# Shaping an antibody against a Terricaulis silvestris DUF3489 protein

The binder covers a patch of the DUF3489 domain-containing protein from Terricaulis silvestris formed by two helices, the positively charged loop between them and the neighbouring strands. All structures and binding effects here are predicted, as none of these binders has been made or tested.

Target sequence: MAKQTAKQRKTPPKSPSSKLDQIVTALRARKGATIGQLVTLTGWQAHSVRGAMSGALKKQRGFTITSTKSGSERVYKIEGAR

Starting antibody Fv: VH: QVQLQESGPGLVAPSQSLSITCTVSGFSLTDYYINWVRQPPGKGLEWLGMINSNGKTDYNSALKSRLSISKDNSKSQVFLKMNSLHTDDTARYYCARETQLATAYWGQGTTLTVSS VL: DIVLTQSPASLSASVGETVTITCRASGNILFWLAWYQQKQGKSPQLLVYSASQLADGVPSRFSGSGSGTQYSLKINSLQPEDFGSYYCQHDLYYPATFGGGTKLEIK

A model of the two together, with the target as the first chain:
Amino acid sequence: MAKQTAKQRKTPPKSPSSKLDQIVTALRARKGATIGQLVTLTGWQAHSVRGAMSGALKKQRGFTITSTKSGSERVYKIEGAR
Amino acid sequence: QVQLQESGPGLVAPSQSLSITCTVSGFSLTDYYINWVRQPPGKGLEWLGMINSNGKTDYNSALKSRLSISKDNSKSQVFLKMNSLHTDDTARYYCARETQLATAYWGQGTTLTVSS
Amino acid sequence: DIVLTQSPASLSASVGETVTITCRASGNILFWLAWYQQKQGKSPQLLVYSASQLADGVPSRFSGSGSGTQYSLKINSLQPEDFGSYYCQHDLYYPATFGGGTKLEIK
């Protein structure tokens, strides 16, 4: 439970949230996200999105990420997300 | 060819229960999510709930205590049940096929009138 | 729950005009926003998904834009068949709520 919270960043230019934080937002939402949606969201290549999920999210932040099928798409979610 | 068809009772009394069946063809319920949406006469669209490919559901927060969605994959049927009907539940009820990207296939809807 | 506020609620325009309908979300929905057209007595039909992607068969005079909390549907060179109601819907979260709708009447 404590691992759900990312560290607060203090400085804000008028830029959007970091791309990693946007990935977390999409995956914590109850609908979740496909790799393709995360590619569109970040502008990253698919392998970088997958790497961020396995490294930064799973290993560093401690999230558990699950998936389910929706049509021809696989939808990823952070476990316990609402 | 993808098709969805709703069927229901048409007219029910207040305090009774509603059961509407969505029969689908051209795809498997184990591969797609089904949404339920209603529209009162002359009013906008209201999302009611969904059932995903694995049978997990989510519901409209205001109606959750009265709604139940279930399915029978082998019969290609999805069921919407609603208890304790009010006249405000008078609407056209739709089922629609969702993927993560889009909801592009809708049934033609079935009208429910709740009246004494 | 995310609330979508559409404006205007109704609108009259002449054939050939360009109109814009807006949808404002009460929270960030990234770009998980769809637009639907509904003609009298018919089921809704998908026009735009993912904020800006046209659904198959939708004329190119329709376009969607936006991200975050602000979204628009633009219809260039209105045709008589474009009258009806238009709804936005988000689907980042459940419940996947709809906007209140915009009724477009052709003069």

Numbering is sequential along each chain. Binder residues are marked HC (heavy chain) or LC (light chain), and unmarked residues belong to the target.

At the start, CDR-L1 lies against the helices, CDR-L3 meets the loop at A29, R30 and K31, and CDR-H3 reaches between that loop, Q37 and V75. Each design is built on and compared with the template, meaning the best design so far.

## CDR-L3 and the surrounding loops

Design 1. What follows from HC I to V at position 34, LC L to I at position 92 and LC Y to F at position 93?

Prediction: This is a poorer predicted binder, so the starting design remains the template. HC position 34 makes no steady target contact with either side chain, while CDR-L3 positions 92 and 93 keep resting on A29. These contacts do not explain the loss.

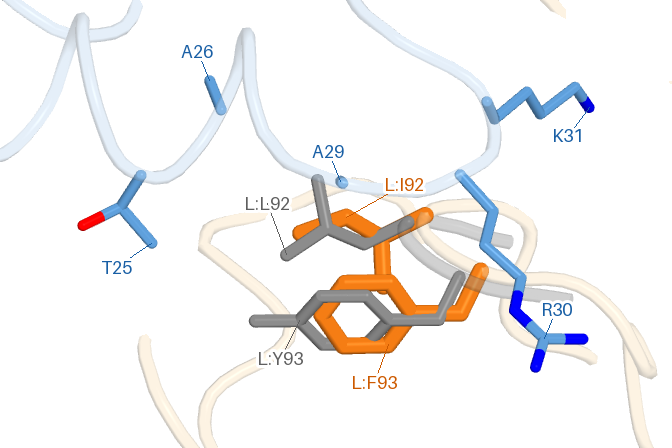
LC L to I at position 92 and Y to F at position 93 near A29 and R30, with old side chains gray, new ones orange and target residues blue. These views use one predicted model apiece and draw its polar contacts as dashes; only those that persist from model to model count as bonds in the text.

Design 2. How does HC L to K at position 101 fare with LC A to L at position 96?

Prediction: The pair is predicted to be harmful. LC L96 reaches R30, and LC L92 gains a backbone hydrogen bond to it. In CDR-H3, however, HC K101 gives up the leucine's packing on Q37 and only grazes K31 and E73, which may outweigh the additions.

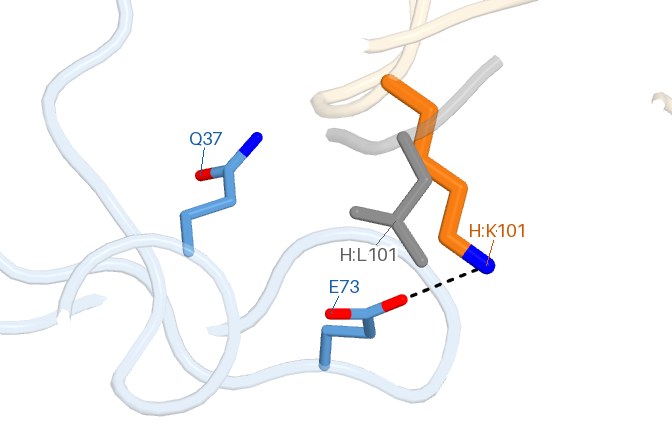
HC L to K at position 101, with Q37 and E73.

Design 3. What about HC L to H at position 101, LC L to F at position 30 and LC F to L at position 31?

Prediction: The design is predicted to bind worse. HC H101 keeps Q37 and hydrogen-bonds to E73, and CDR-L3 adds contacts with R30 and R82. But LC F30 retains T25 while losing A26 and L41, and LC L31 loses the phenylalanine's hold on Q37, T40 and L41. Swapping these greasy shapes in CDR-L1 seems to spoil their fit to the helices.

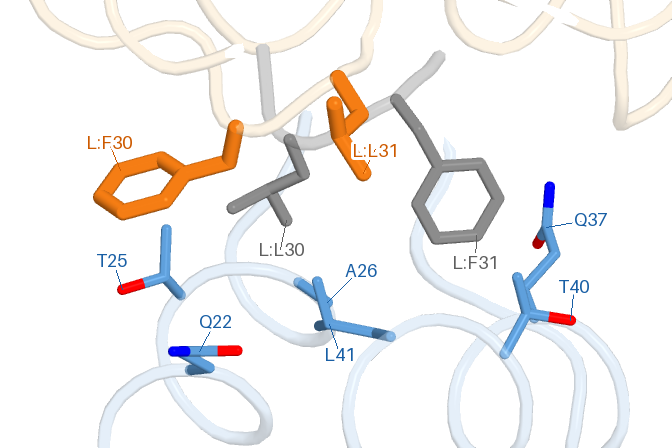
LC L to F at position 30 and F to L at position 31, beside T25, A26, Q37 and L41.

Design 4. What comes of three LC changes, L to F at position 30, L to Y at position 92 and Y to F at position 94?

Prediction: They bring a large predicted loss, with no reliable placement on the target. Rings may be too bulky where the leucines meet T25, A26, L41 and A29, and LC position 94 sheds a hydroxyl beside R30 and K31. No single cause can be picked out.

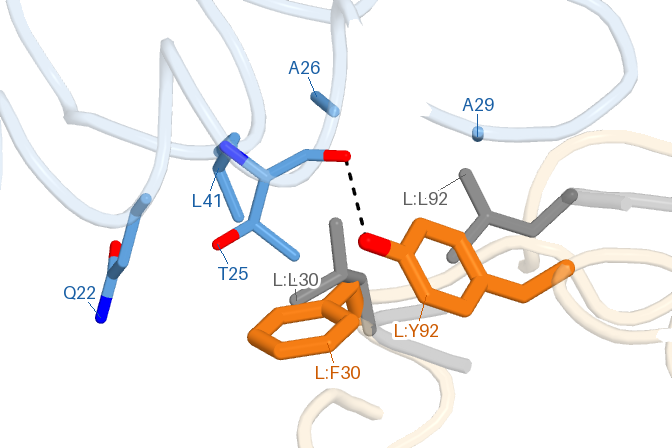
LC L to Y at position 92 and L to F at position 30, near T25, A26, A29 and L41.

Design 5. What is the effect of HC T to P at position 57, LC W to I at position 32 and LC L to F at position 92?

Prediction: The result is a far poorer predicted binder whose position is uncertain. Isoleucine probably cannot cover A26, A33 and Q37 as the broad ring of LC W32 does. LC F92 could also crowd A29, and proline could strain CDR-H2 at a site without steady target contact.

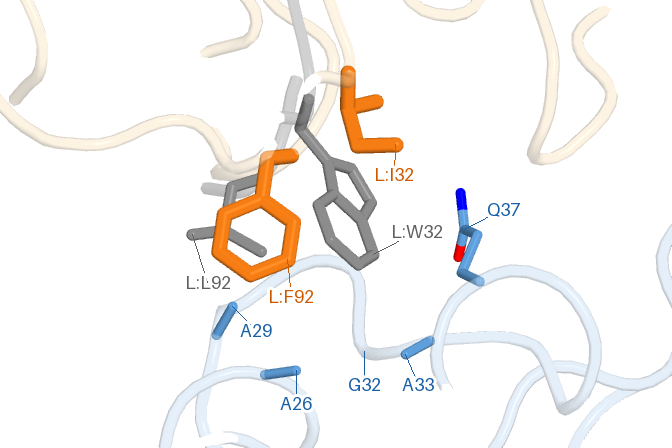
LC L to F at position 92 and W to I at position 32, with A26, A29, A33 and Q37.

Design 6. How do LC L to I at position 92 and LC Y to F at position 93 perform alone?

Prediction: They give a predicted loss, so design 1's HC change is not needed for a setback. LC F93 still lies on A29, but LC I92 now only brushes A29, R30 and K31. Isoleucine branches closer to the backbone than leucine and may sit less snugly in this arrangement.

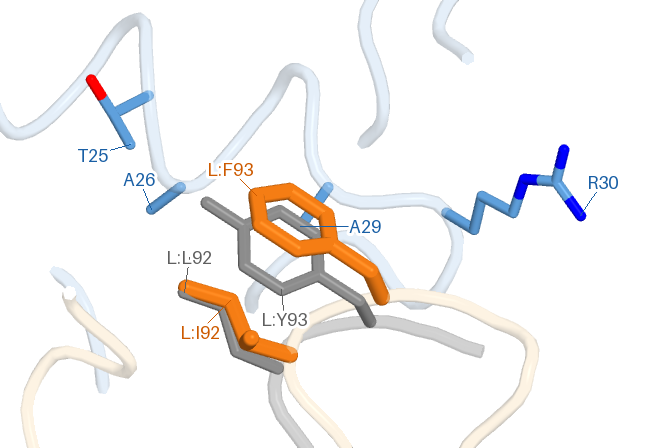
LC L to I at position 92 and Y to F at position 93, beside T25, A26, A29 and R30.

## CDR-H3 and the target's charged loop

Design 7. What happens with HC A to G at position 104 and LC A to L at position 96?

Prediction: This combination is predicted to bind worse. LC L96 again packs against R30, and HC position 104 has no steady contact before or after. Glycine might loosen CDR-H3, but the contacts offer no explanation.

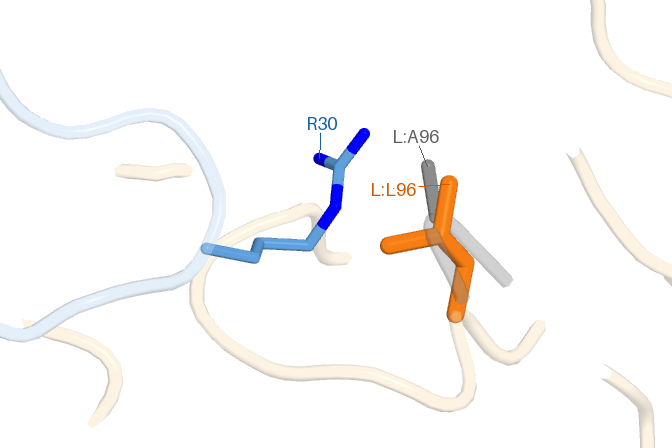
LC A to L at position 96, next to R30.

Design 8. Where do HC Q to P at position 100 and LC Y to K at position 93 lead?

Prediction: They are predicted to be harmful. HC Q100 packs among K31, T34, Q37 and V75, hydrogen-bonding to Q37 and the G32 backbone. Proline has no side-chain amide: it touches T34, S70 and V75 and bonds to Q37 through its backbone, but loses K31 and G32. LC F31 also leaves Q37, and LC K93 trades A29 for R30, a probably unwelcome meeting of like charges.

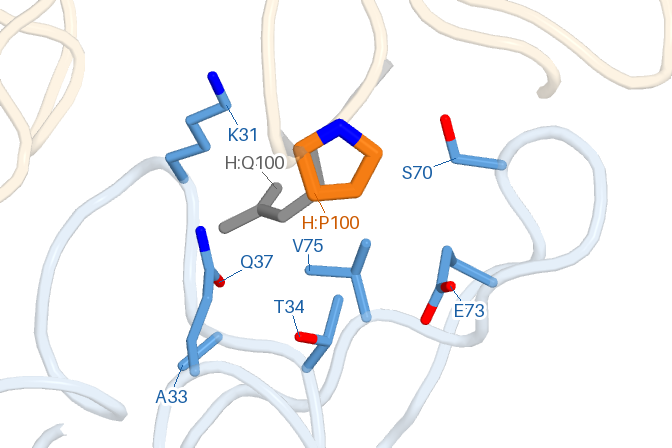
HC Q to P at position 100, among K31, T34, Q37, S70 and V75.

Design 9. What results from HC Y to R at position 33 and LC D to Y at position 91?

Prediction: A predicted loss follows. LC Y91 makes a backbone hydrogen bond to K31, and HC Q100 gains a bond to that residue's backbone, but the aspartate's salt bridge is gone. HC R33 gives up the tyrosine's contact with S70 and skims R30 and K31. Removing an acid and adding a base likely suits this positive loop poorly.

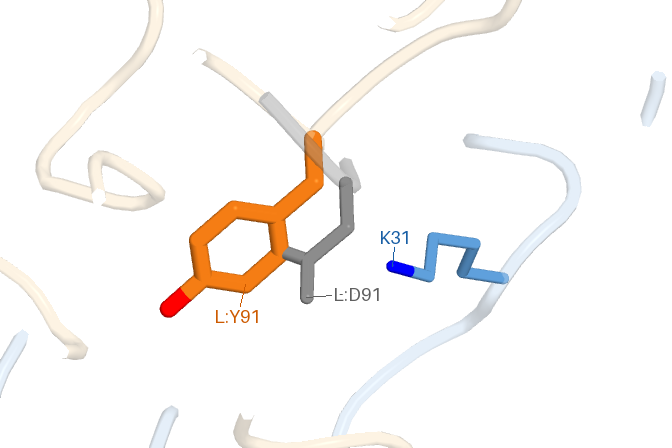
LC D to Y at position 91, beside K31.

## The helix faces and their borders

Design 10. How does the binder take HC N to H at position 54, LC L to A at position 30 and LC L to W at position 92?

Prediction: It is predicted to bind much worse. LC A30 loses T25 and A26 and hardly reaches L41. LC W92 covers T25 and A26 instead of A29, apparently a poor substitute for the lost packing. HC position 54 has no steady contact either way.

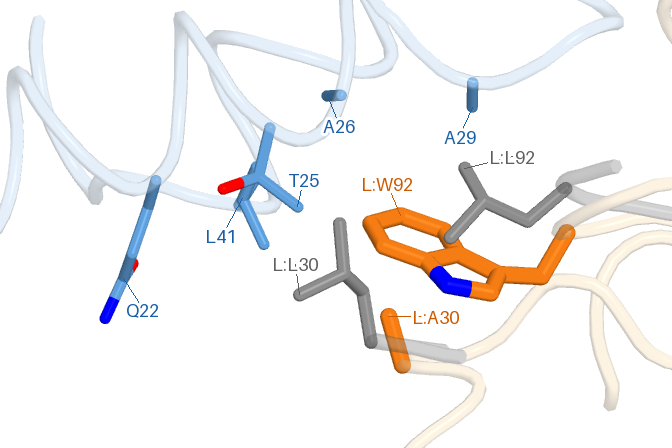
LC L to W at position 92 and L to A at position 30, with T25, A26, A29 and L41.

Design 11. What about HC Y to F at position 32, LC L to F at position 30 and LC F to G at position 31?

Prediction: The predicted loss is large, and no dependable binding position emerges. Glycine removes the ring lying on Q37, T40 and L41, plausibly undermining the helix contact just as its neighbour grows bulkier. The role of the HC change, at a residue that touches G71 in the template, is unknown.

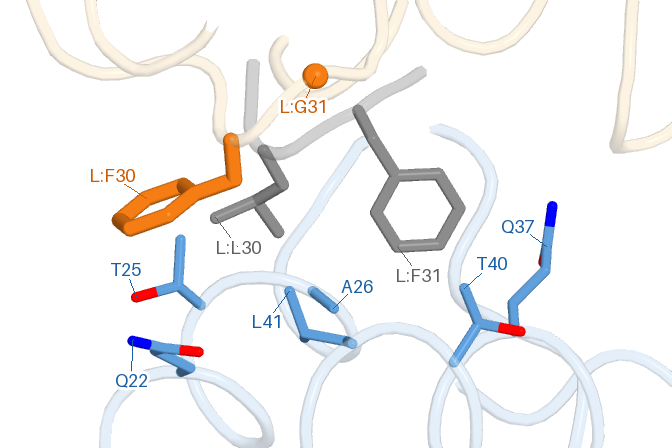
LC L to F at position 30 and F to G at position 31, near T25, Q37, T40 and L41.

Design 12. What follows from HC D to A at position 58, HC Q to M at position 100 and LC D to S at position 91?

Prediction: Together they are predicted to be very harmful, leaving the complex poorly defined. They remove the acids paired with R30 and K31 and the amide bonded to G32 and Q37. Losing so much polar complementarity at once is a likely cause.

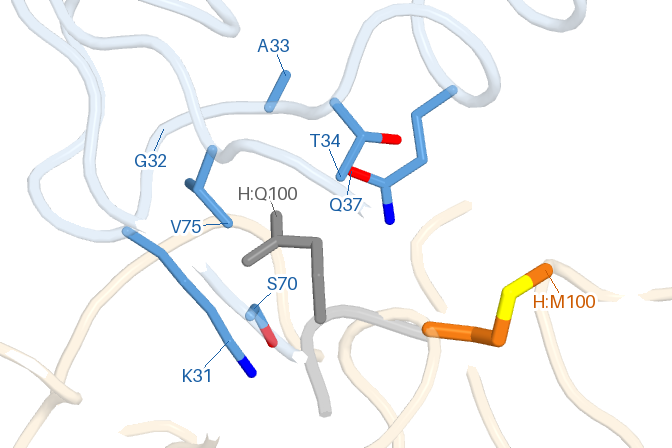
HC Q to M at position 100, with K31, G32, Q37 and V75.

Design 13. How do HC D to E at position 58, HC T to R at position 99 and LC L to A at position 92 fare?

Prediction: They make a much poorer predicted binder. HC E58 preserves the R30 salt bridge, HC L101 gains K31, and LC A92 forms a backbone bond with R30. Yet packing on A29 at LC position 92 disappears, LC L30 loses L41 and LC F31 loses T40, suggesting a looser fit. HC R99 finds no steady partner, where threonine lightly touches K31 and S70.

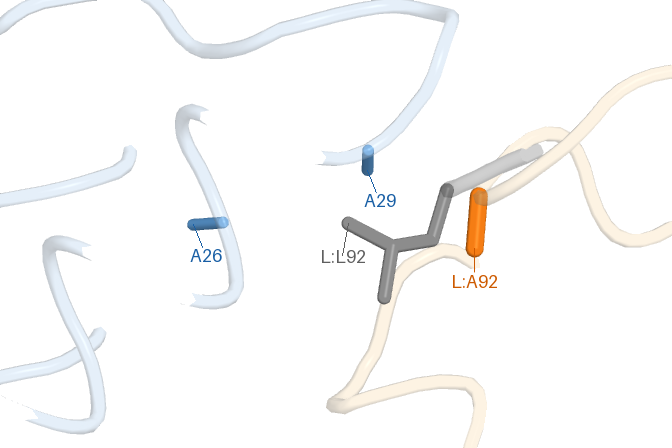
LC L to A at position 92, near A26 and A29.

Design 14. What do LC L to V at position 30 and LC F to Y at position 31 do?

Prediction: The design is predicted to bind far worse and cannot be placed with confidence. Valine shortens the reach toward T25, A26 and L41, while tyrosine adds a hydroxyl to the ring beside Q37, T40 and L41. Even modest changes here may upset a close fit.

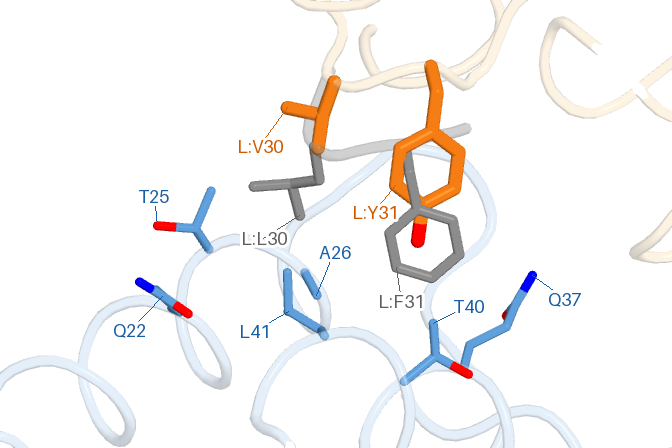
LC L to V at position 30 and F to Y at position 31, beside T25, A26, Q37 and L41.

## The junction of helix and loop

Design 15. What comes of HC L to K at position 101, LC W to Y at position 32 and LC A to L at position 96?

Prediction: This is a better predicted binder, and it becomes the template with all three changes. The binder shifts, and LC Y32 trades the tryptophan's packing on A33 and Q37 for A29, keeps A26, and hydrogen-bonds to the A26 and G32 backbones. LC L96 packs on R30 and LC L92 bonds to its backbone, while HC K101 leaves Q37 to graze K31 and LC F31 loses T40. Only the tyrosine separates this from design 2, so it makes the difference in this background, probably by anchoring its hydroxyl to exposed backbone.

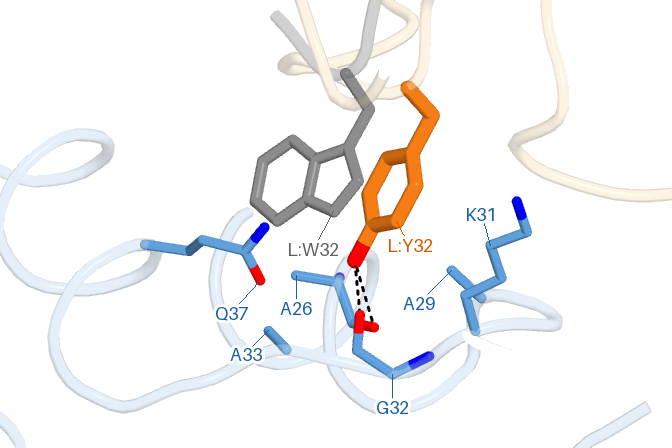
LC W to Y at position 32, with A26, A29, G32, A33 and Q37.

Design 16. On this template, what is the effect of LC L to I at position 92 and LC Y to F at position 93?

Prediction: The pair gives a predicted gain and is carried forward. LC I92 lets go of T25 but keeps A29 and the backbone bond to R30. LC F93 settles on T25, R28 and A29, whereas the tyrosine only brushes R30 and R82, and HC Q100 gains packing on K31. The same pair is a loss in design 6, so the shifted binder seems to offer the ring a better seat.

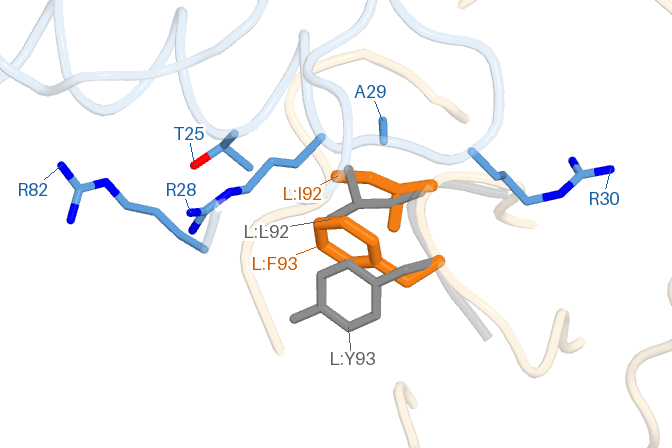
LC Y to F at position 93 and L to I at position 92, beside T25, R28, A29 and R30.

## What the target asks of a binder

Design 16 is the best overall and is predicted to bind far better than the start, with a confidently modelled interface. It carries HC K101 and LC Y32, I92, F93 and L96.

Its sequence: VH: QVQLQESGPGLVAPSQSLSITCTVSGFSLTDYYINWVRQPPGKGLEWLGMINSNGKTDYNSALKSRLSISKDNSKSQVFLKMNSLHTDDTARYYCARETQKATAYWGQGTTLTVSS VL: DIVLTQSPASLSASVGETVTITCRASGNILFYLAWYQQKQGKSPQLLVYSASQLADGVPSRFSGSGSGTQYSLKINSLQPEDFGSYYCQHDIFYPLTFGGGTKLEIK

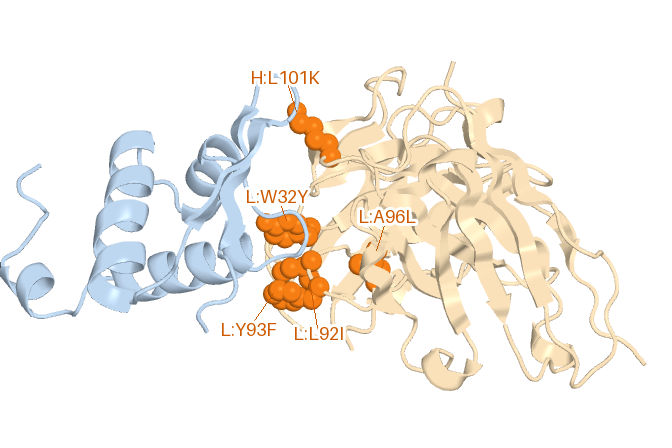
The whole final complex, with the target pale blue, the binder pale orange and side chains that differ from the start as orange spheres.

On the helices, the predictions favor hydrophobic side chains of particular shapes: LC L30 on T25, A26 and L41, and LC F31 on Q37 and L41. Where helix turns into loop, they favor LC Y32, a ring that can also hydrogen-bond to the target backbone. In the shifted arrangement, LC I92 and F93 suit the surface around A29.

At the positive loop, they favor acids and hydrogen-bonding partners. LC D91 pairs with K31, and HC E98 now pairs with R30. LC Y94 hydrogen-bonds to R30 while LC L96 packs against it. HC T99 and Q100 hydrogen-bond to K31, with the glutamine also covering S70 and V75.

The predictions argue against resizing LC positions 30 and 31, placing rings at LC position 92, removing the acid at LC position 91 or the amide at HC position 100, and adding bases at HC positions 33 and 99 or LC position 93. These warnings come from combined changes, so they are inferences about any one position, and a change's predicted value can reverse when its surroundings move.